# Side-chain swaps in a minibinder against UPF0102 protein Mmol_2022

The target is UPF0102 protein Mmol_2022 from Pseudomonadota.

Target sequence: MTTQSQAKNITEGQLAEQIAATFLQNNGLTVIEKNFRSAYGEIDLIMRDGKTLVFVEVRLRSNTKFGGAGMSINASKQQKLTRTAERYLQINGDSACRFDAILMHALDITTVEWIKDAF

Starting binder: QNKTLADVFKDMYEEITSVEDKIQIAKFIAGQLKNNPHLSKKVRERLAKLLIEVLKSIIEQLAQ

The two are predicted to dock like this:
């Protein structure tokens, strides 16, 4: 990930994204691209699952208490992710695709929850 | 085949150059060693070795 701030350290977000990518690789997916940006937003990970292109949102939950609300991706975020994914497909070619979420409540690969077809 | 948490940190470490980023990676590794009860012995040993490598790199860079 290219940072916009020159003083910025490696963030928990970057670690969470790397953990998520590693988890998905262990489950047979391959990394295509990280942190793809468009005018509409950013997609954390783009993975390949066989013939399917998978756009992945990574969420690090701040607390174990009732973190279930963090599993839902609101309509505004869904629209941003969808438009960004459409831009990716325009550039790189159409593909069968889906949107997944990776949730973790600690920076620990063993806490990962993988939600296929999150929206 | 199955990458572990040690592989995550190694891959991130190989992509960074600044002392600040190396310090942050070292802090994350140390936190895992201290606080993660789920690490296997093999993964724990790999993390400890990587932590030493990162610290050596920091020291060498600060000595320049």
């Amino acid at each position: 990930m290219t940072t916009q701030s020159q003083a910025k350290n490696i963030t928990e977000g970057q670690l969470a994204e790397q953990i998520a990518a590693t988890f998905l690789q262990n489950n047979g997916l391959t990394v295509i691209e990280k942190n793809f940006r468009s005018a509409y937003g950013e997609i954390d990970l783009i993975m390949r699952d066989g013939k399917t292109l998978v756009f992945v949102e990574v969420r690090l939950r701040s607390n174990t208490k009732f973190g279930g609300a963090g599993m839902s991706i609101n309509a505004s975020k869904q629209q941003k992710l969808t438009r960004t994914a459409e831009r990716y497909l325009q550039i790189n070619g159409d593909s069968a695709c889906r949107f997944d979420a990776i949730l973790m409540h600690a920076l620990d690969i063993t806490t990962v929850e993988w939600i296929k077809d999150a929206f | 085949q199955n990458k572990t948490l040690a592989d995550v940190f190694k891959d991130m470490y190989e992509e960074i150059t600044s002392v600040e980023d190396k310090i942050q990676i070292a802090k994350f590794i140390a936190g895992q060693l201290k606080n993660n009860p789920h690490l296997s012995k093999k993964v724990r040993e790999r993390l400890a070795k990587l932590l030493i490598e990162v610290l050596k790199s920091i020291i060498e860079q600060l000595a320049q």

All structures and outcomes come from comparing computed predictions, not from measurement.

## Round 1

With valine in place of Phe9 and arginine in place of Glu20, the binder is predicted to fall far below the starting design, which remains the baseline. Phe9, in the binder's first helix, rests against target Leu15, while Glu20 only grazes target Asn9. The variant cannot be placed reliably on the target, and the two swaps' effects cannot be separated.

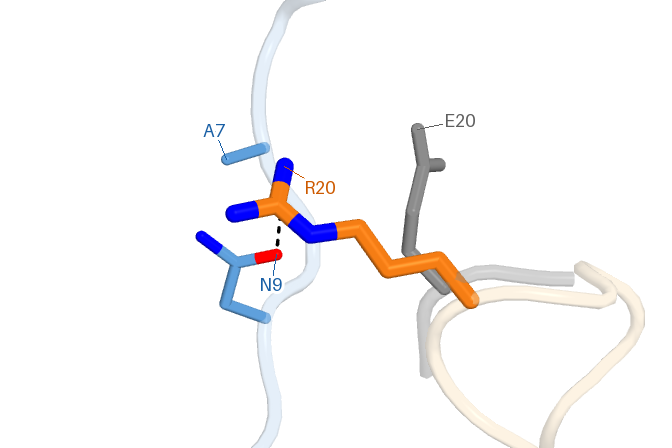
Arginine (orange) in place of binder Glu20 (gray), with target Ala7 and Asn9 (blue). In every panel, a dashed line is a polar contact in that particular model; the discussion ignores those that don't recur across predictions.

## Round 2

Valine in place of Ile25 and tyrosine in place of Asn36: a much worse predicted binder. In the baseline, Ile25 lies against target Ile10 and Asn36 hydrogen-bonds to target Asp108. Either swap could disrupt its contact, but the variant's position is too uncertain to tell.

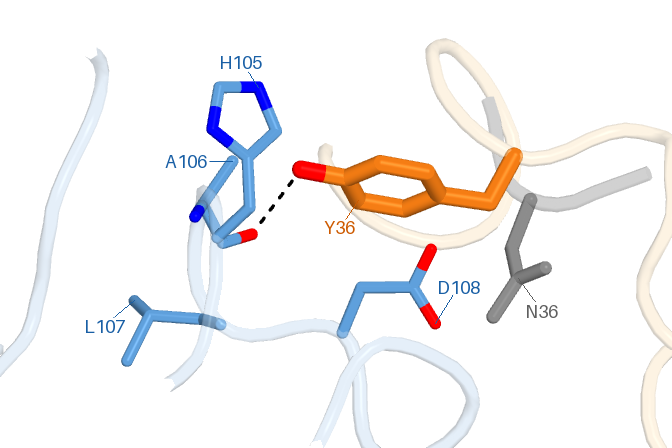
Tyrosine in place of binder Asn36, with target His105 through Asp108.

## Round 3

Introducing threonine in place of Asp21 sharply lowers predicted affinity. Asp21, in the binder's second helix, touches target Ile10 and hydrogen-bonds to its backbone. No dependable complex emerges, perhaps because branched, neutral threonine cannot reproduce the carboxylate's bond.

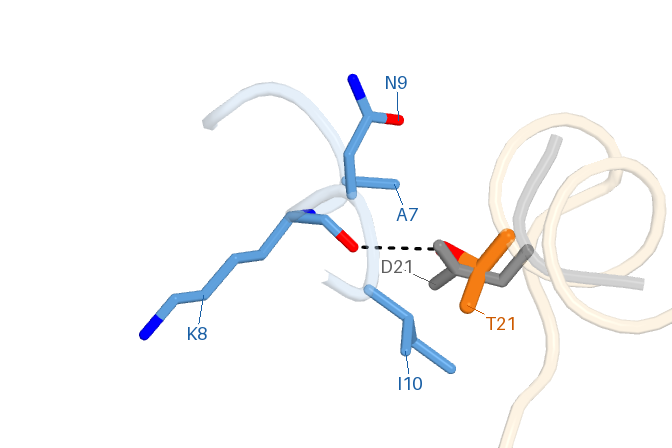
Threonine in place of binder Asp21, with target Ala7 through Ile10.

## Round 4

With tyrosine in place of Val8, the binder is expected to underperform the baseline by a wide margin. Val8 nestles among Gln18, Ile19 and Thr22 on a target helix. The variant has no convincing placement, suggesting that a large ring does not fit there.

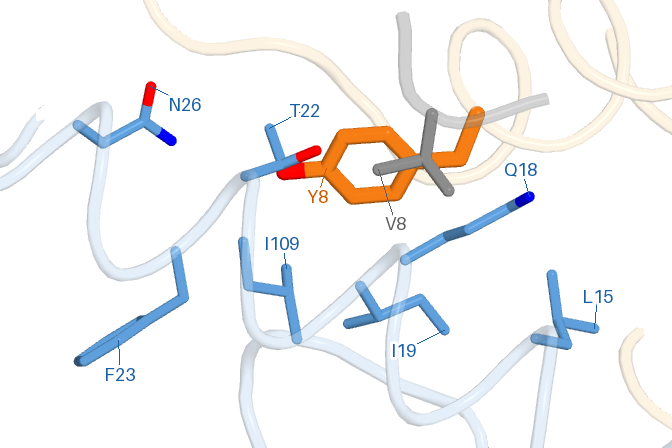
Tyrosine in place of binder Val8, with target residues including Gln18, Ile19 and Thr22.

## Round 5

Aspartate in place of Val8: a far worse binder in prediction. The valine's fit against target Gln18, Ile19 and Thr22 again gives way to an uncertain complex. Aspartate is close to valine in size, so the likely cost is burying a charge.

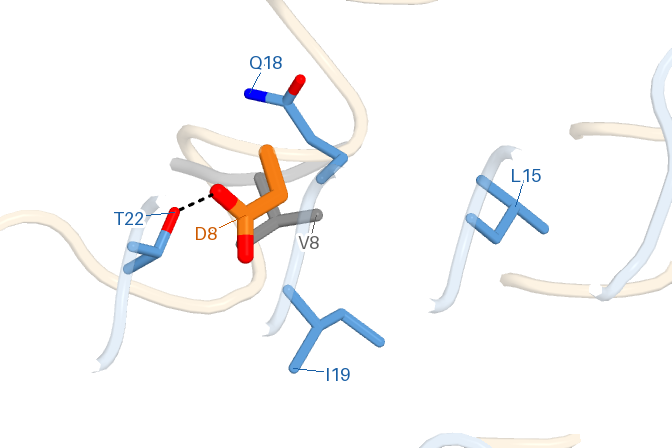
Aspartate in place of binder Val8, with target Leu15, Gln18, Ile19 and Thr22.

## Round 6

Introducing glutamate in place of Gln24 and phenylalanine in place of Leu47 decreases computed affinity. Gln24 leans on target Ile10, whereas glutamate only brushes target Asn9 and Ile10. Position 47, in the binder's third helix, makes no lasting target contact with either side chain. Binder Leu5 gains a contact with target Asp108, but looser packing at position 24 or a disturbance within the binder may outweigh it.

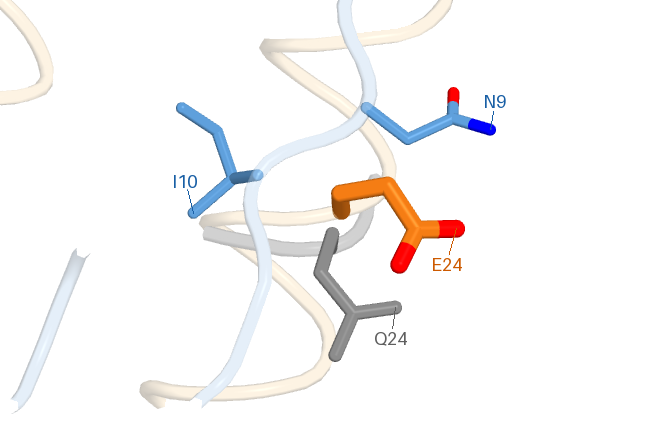
Glutamate in place of binder Gln24, with target Asn9 and Ile10.

## Round 7

With leucine in place of Asn2, the binder is predicted to outperform the baseline, and this variant becomes the new baseline. Both side chains, in the binder's opening loop, sit against target Asn26. The partner is unchanged, so the contacts alone do not explain the gain, though leucine may offer a better-fitting surface.

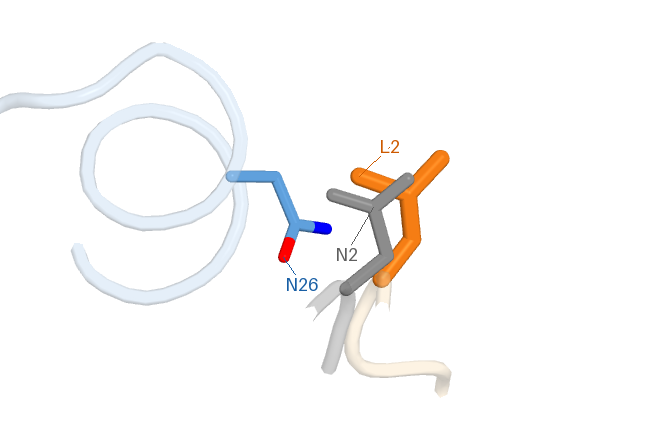
Leucine in place of binder Asn2, with target Asn26.

## Round 8

Valine in place of Phe9 and glutamine in place of Ser18: a much weaker modelled binder. Valine loses the ring's contact with target Leu15, and binder position 18 has no stable target contact before or after. Binder Gln24 also loses target Ile10, and binder Phe28 loses target Ile10 and Thr11. Together with round 1, this points to the missing ring, although neither round isolates it.

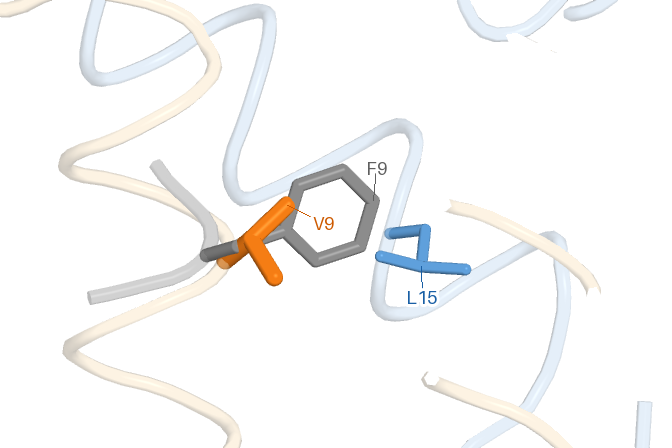
Valine in place of binder Phe9, with target Leu15.

## Round 9

Introducing glutamine in place of Asp11 leaves predicted affinity about the same, and the swap is not kept. A glancing contact with target Gln18 becomes a hydrogen bond. Such a bond may add little when it merely replaces bonds to water.

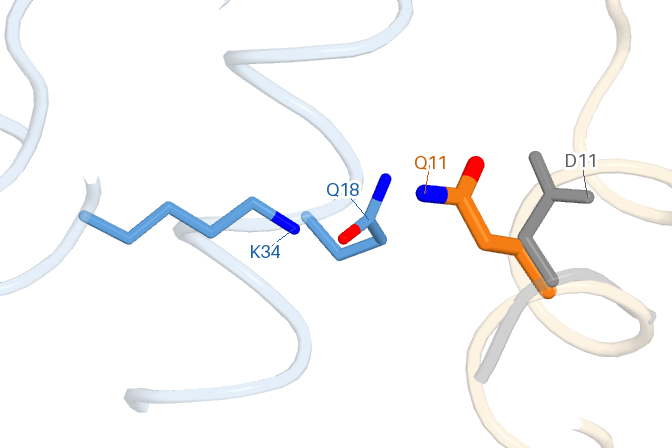
Glutamine in place of binder Asp11, with target Gln18 and Lys34.

## Round 10

With leucine in place of both Phe9 and Met12, the binder is computed to perform far below the baseline. Both original residues meet target Leu15, and Met12 also reaches target Ile10 and Gln18. The variant cannot be positioned with confidence. Since leucine is also hydrophobic, shape probably matters at one or both sites.

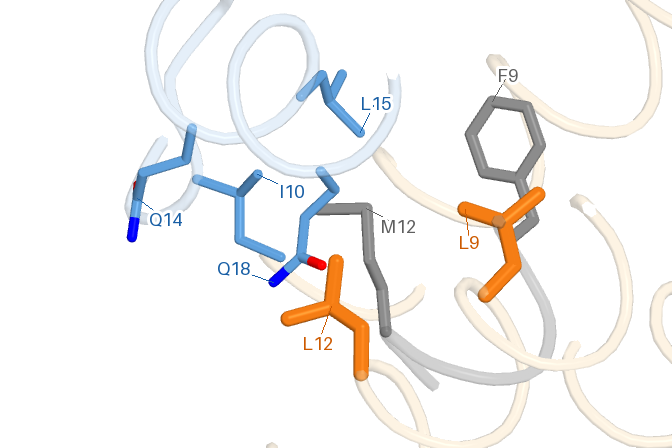
Leucines in place of binder Phe9 and Met12, with target Ile10, Gln14, Leu15 and Gln18.

## Round 11

Leucine in place of Ile16: essentially no change in predicted binding, so the baseline stands. Either isomer touches target Ile10 from this binder loop. Binder Ile25 loses its own contact with that residue, at no evident net cost.

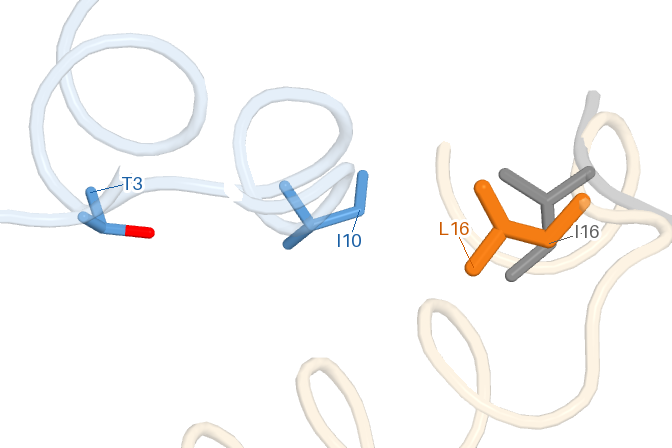
Leucine in place of binder Ile16, with target Thr3 and Ile10.

## Round 12

Introducing histidine in place of Lys3 and threonine in place of Glu15 greatly reduces expected affinity. Histidine keeps the backbone hydrogen bond to target Asn26 but loses lysine's packing against target Thr22. Binder position 15 has no persistent target contact in either form. A new hydrogen bond from binder Gln32 to the backbone of target Ala106 does not compensate.

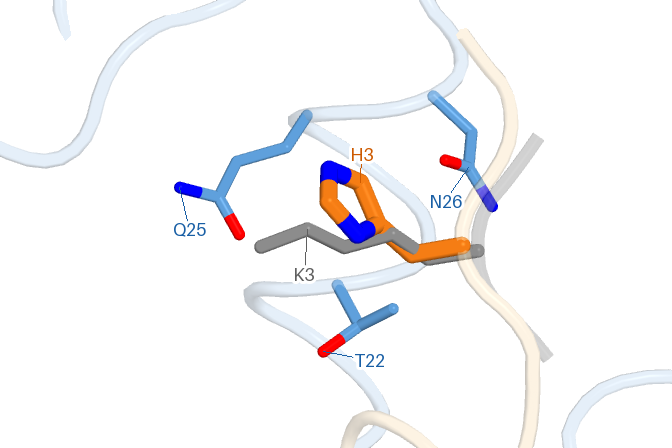
Histidine in place of binder Lys3, with target Thr22, Gln25 and Asn26.

## Round 13

With proline in place of Leu2, the binder is predicted to underperform the baseline. Leucine lies against target Asn26, which proline only skims. Proline's shorter reach or its constrained backbone may be responsible.

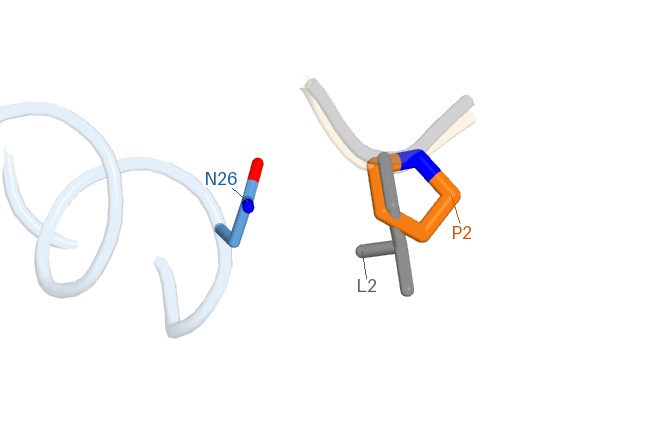
Proline in place of binder Leu2, with target Asn26.

## Round 14

Histidine in place of Leu2: a far worse computed binder. Histidine still rests on target Asn26, so a lost contact is not the explanation. A flat, polar ring may suit this spot less well than an aliphatic chain.

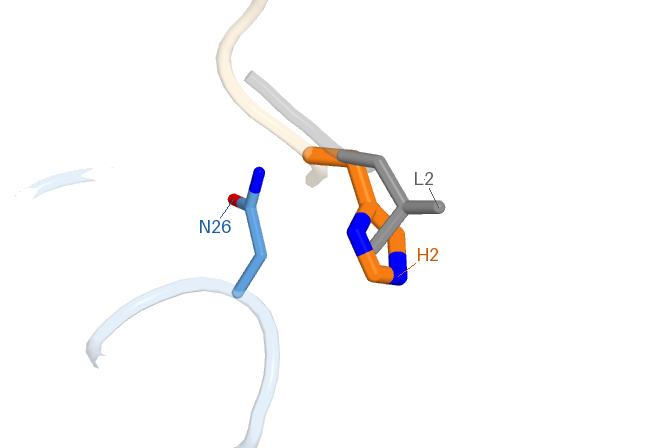
Histidine in place of binder Leu2, with target Asn26.

## Round 15

Introducing aspartate in place of Met12 causes a large drop in predicted affinity. Methionine spans target Ile10, Leu15 and Gln18, while the variant yields no trustworthy complex. A short, charged side chain is probably a poor match for this largely nonpolar patch.

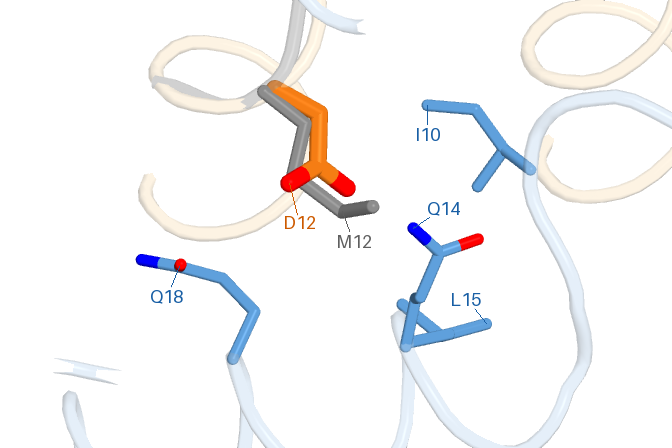
Aspartate in place of binder Met12, overlaid on the baseline's pose, with target Ile10, Gln14, Leu15 and Gln18.

## Round 16

With tyrosine in place of Leu2 and asparagine in place of Val8, the binder is expected to trail the baseline badly. Leu2 meets target Asn26 and Val8 meets target Gln18, Ile19 and Thr22, but the variant's contacts cannot be assigned reliably. Both positions are sensitive to single swaps, so either could account for the loss.

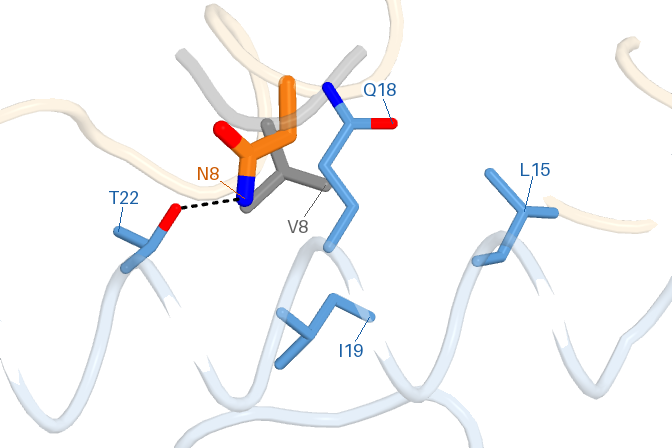
Asparagine in place of binder Val8, with target Leu15, Gln18, Ile19 and Thr22.

## Round 17

Histidine in place of Lys3 and asparagine in place of Thr17: much weaker predicted binding. Here histidine retains both the packing against target Thr22 and the backbone bond to target Asn26, and binder position 17 holds no regular target contact either way. The contacts leave the result unexplained. Histidine is shared with round 12, making it a suspect, but it is not tested alone.

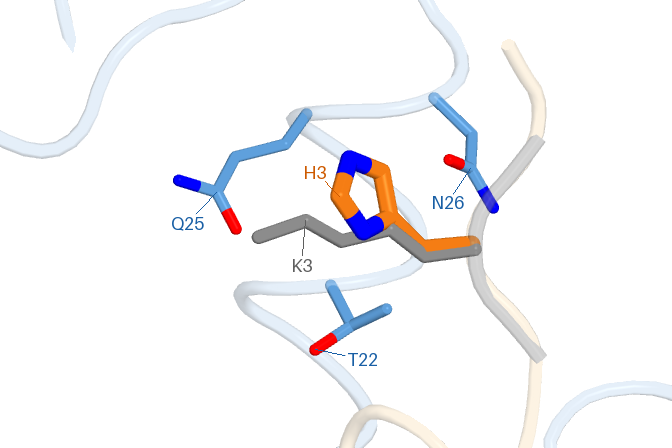
Histidine in place of binder Lys3, with target Thr22, Gln25 and Asn26.

## Round 18

Introducing alanine in place of Leu2 decreases modelled affinity. Like proline, alanine scarcely reaches target Asn26, which suggests that leucine's length contributes to its fit.

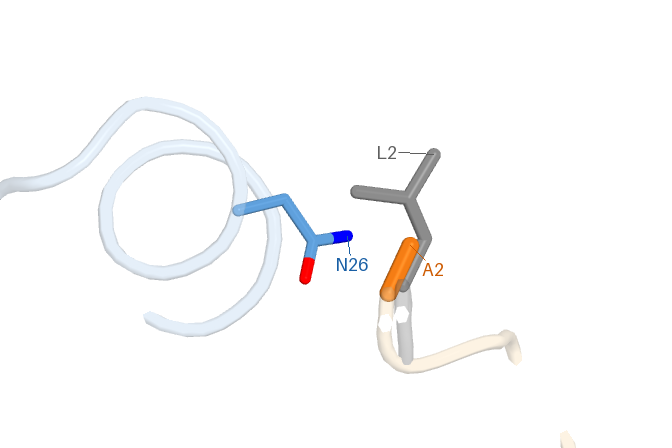
Alanine in place of binder Leu2, with target Asn26.

## Round 19

With methionine in place of Leu5 and asparagine in place of Gln32, the binder is predicted to outperform the baseline, and both swaps are kept. Methionine preserves leucine's contact with target Ile19 and extends to target Asp108 and Ile109. Asparagine, though shorter than glutamine, keeps the hydrogen bond to the backbone of target Leu107, and binder Asn36 gains packing against target Asp108. Methionine's flexible reach is a plausible cause, but neither swap can be credited alone.

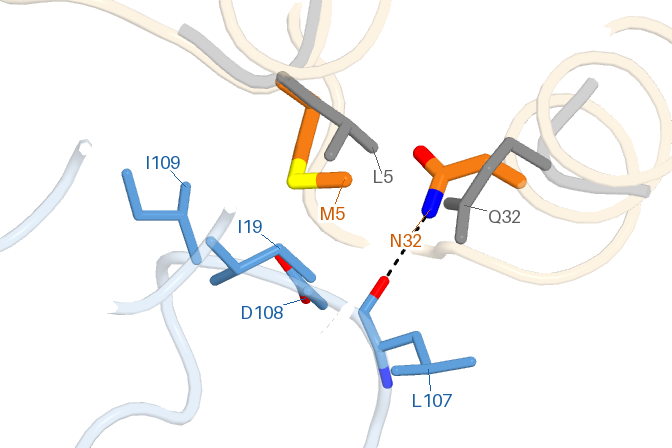
Methionine in place of binder Leu5 and asparagine in place of binder Gln32, with target Ile19, Leu107, Asp108 and Ile109.

## Final design

The best design carries Leu2, Met5 and Asn32. It is predicted to bind far better than the starting design, and its interface is modelled with confidence.

Final binder: QLKTMADVFKDMYEEITSVEDKIQIAKFIAGNLKNNPHLSKKVRERLAKLLIEVLKSIIEQLAQ

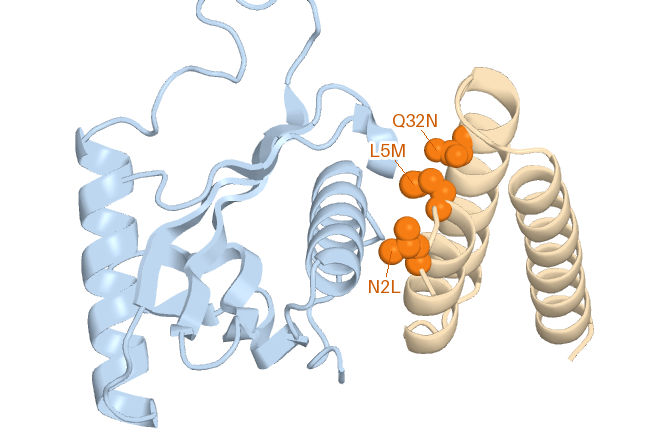
The final complex, with the target pale blue, the binder pale orange and the side chains that differ from the start as orange spheres.

## What the predictions favor

Along the target helix bearing Leu15, Gln18, Ile19 and Thr22, the predictions favor nonpolar binder side chains of particular shapes: compact valine at position 8, flexible methionine at 12, and probably phenylalanine at 9 and methionine at 5. Beside target Asn26, leucine is the best residue tried at binder position 2, and lysine appears preferable to histidine at 3.

Target Ile10 is a second focus, surrounded by binder Met12, Ile16, Asp21, Gln24, Ile25 and Phe28. Here the predictions favor keeping aspartate at 21 for its bond to the target backbone, while position 16 accepts isoleucine or leucine. Polar binder residues complete the interface: Asn32 hydrogen-bonds to the backbone of target Leu107, Asn36 to target Asp108, and His38 to target Asp108 and Thr110.

In the binder, the predictions disfavor aspartate at 8 or 12, tyrosine at 8, threonine at 21, and alanine, proline or histidine at 2. Paired swaps also caution against shrinking Phe9 or placing glutamate at 24. An extra hydrogen bond does not by itself ensure stronger predicted binding.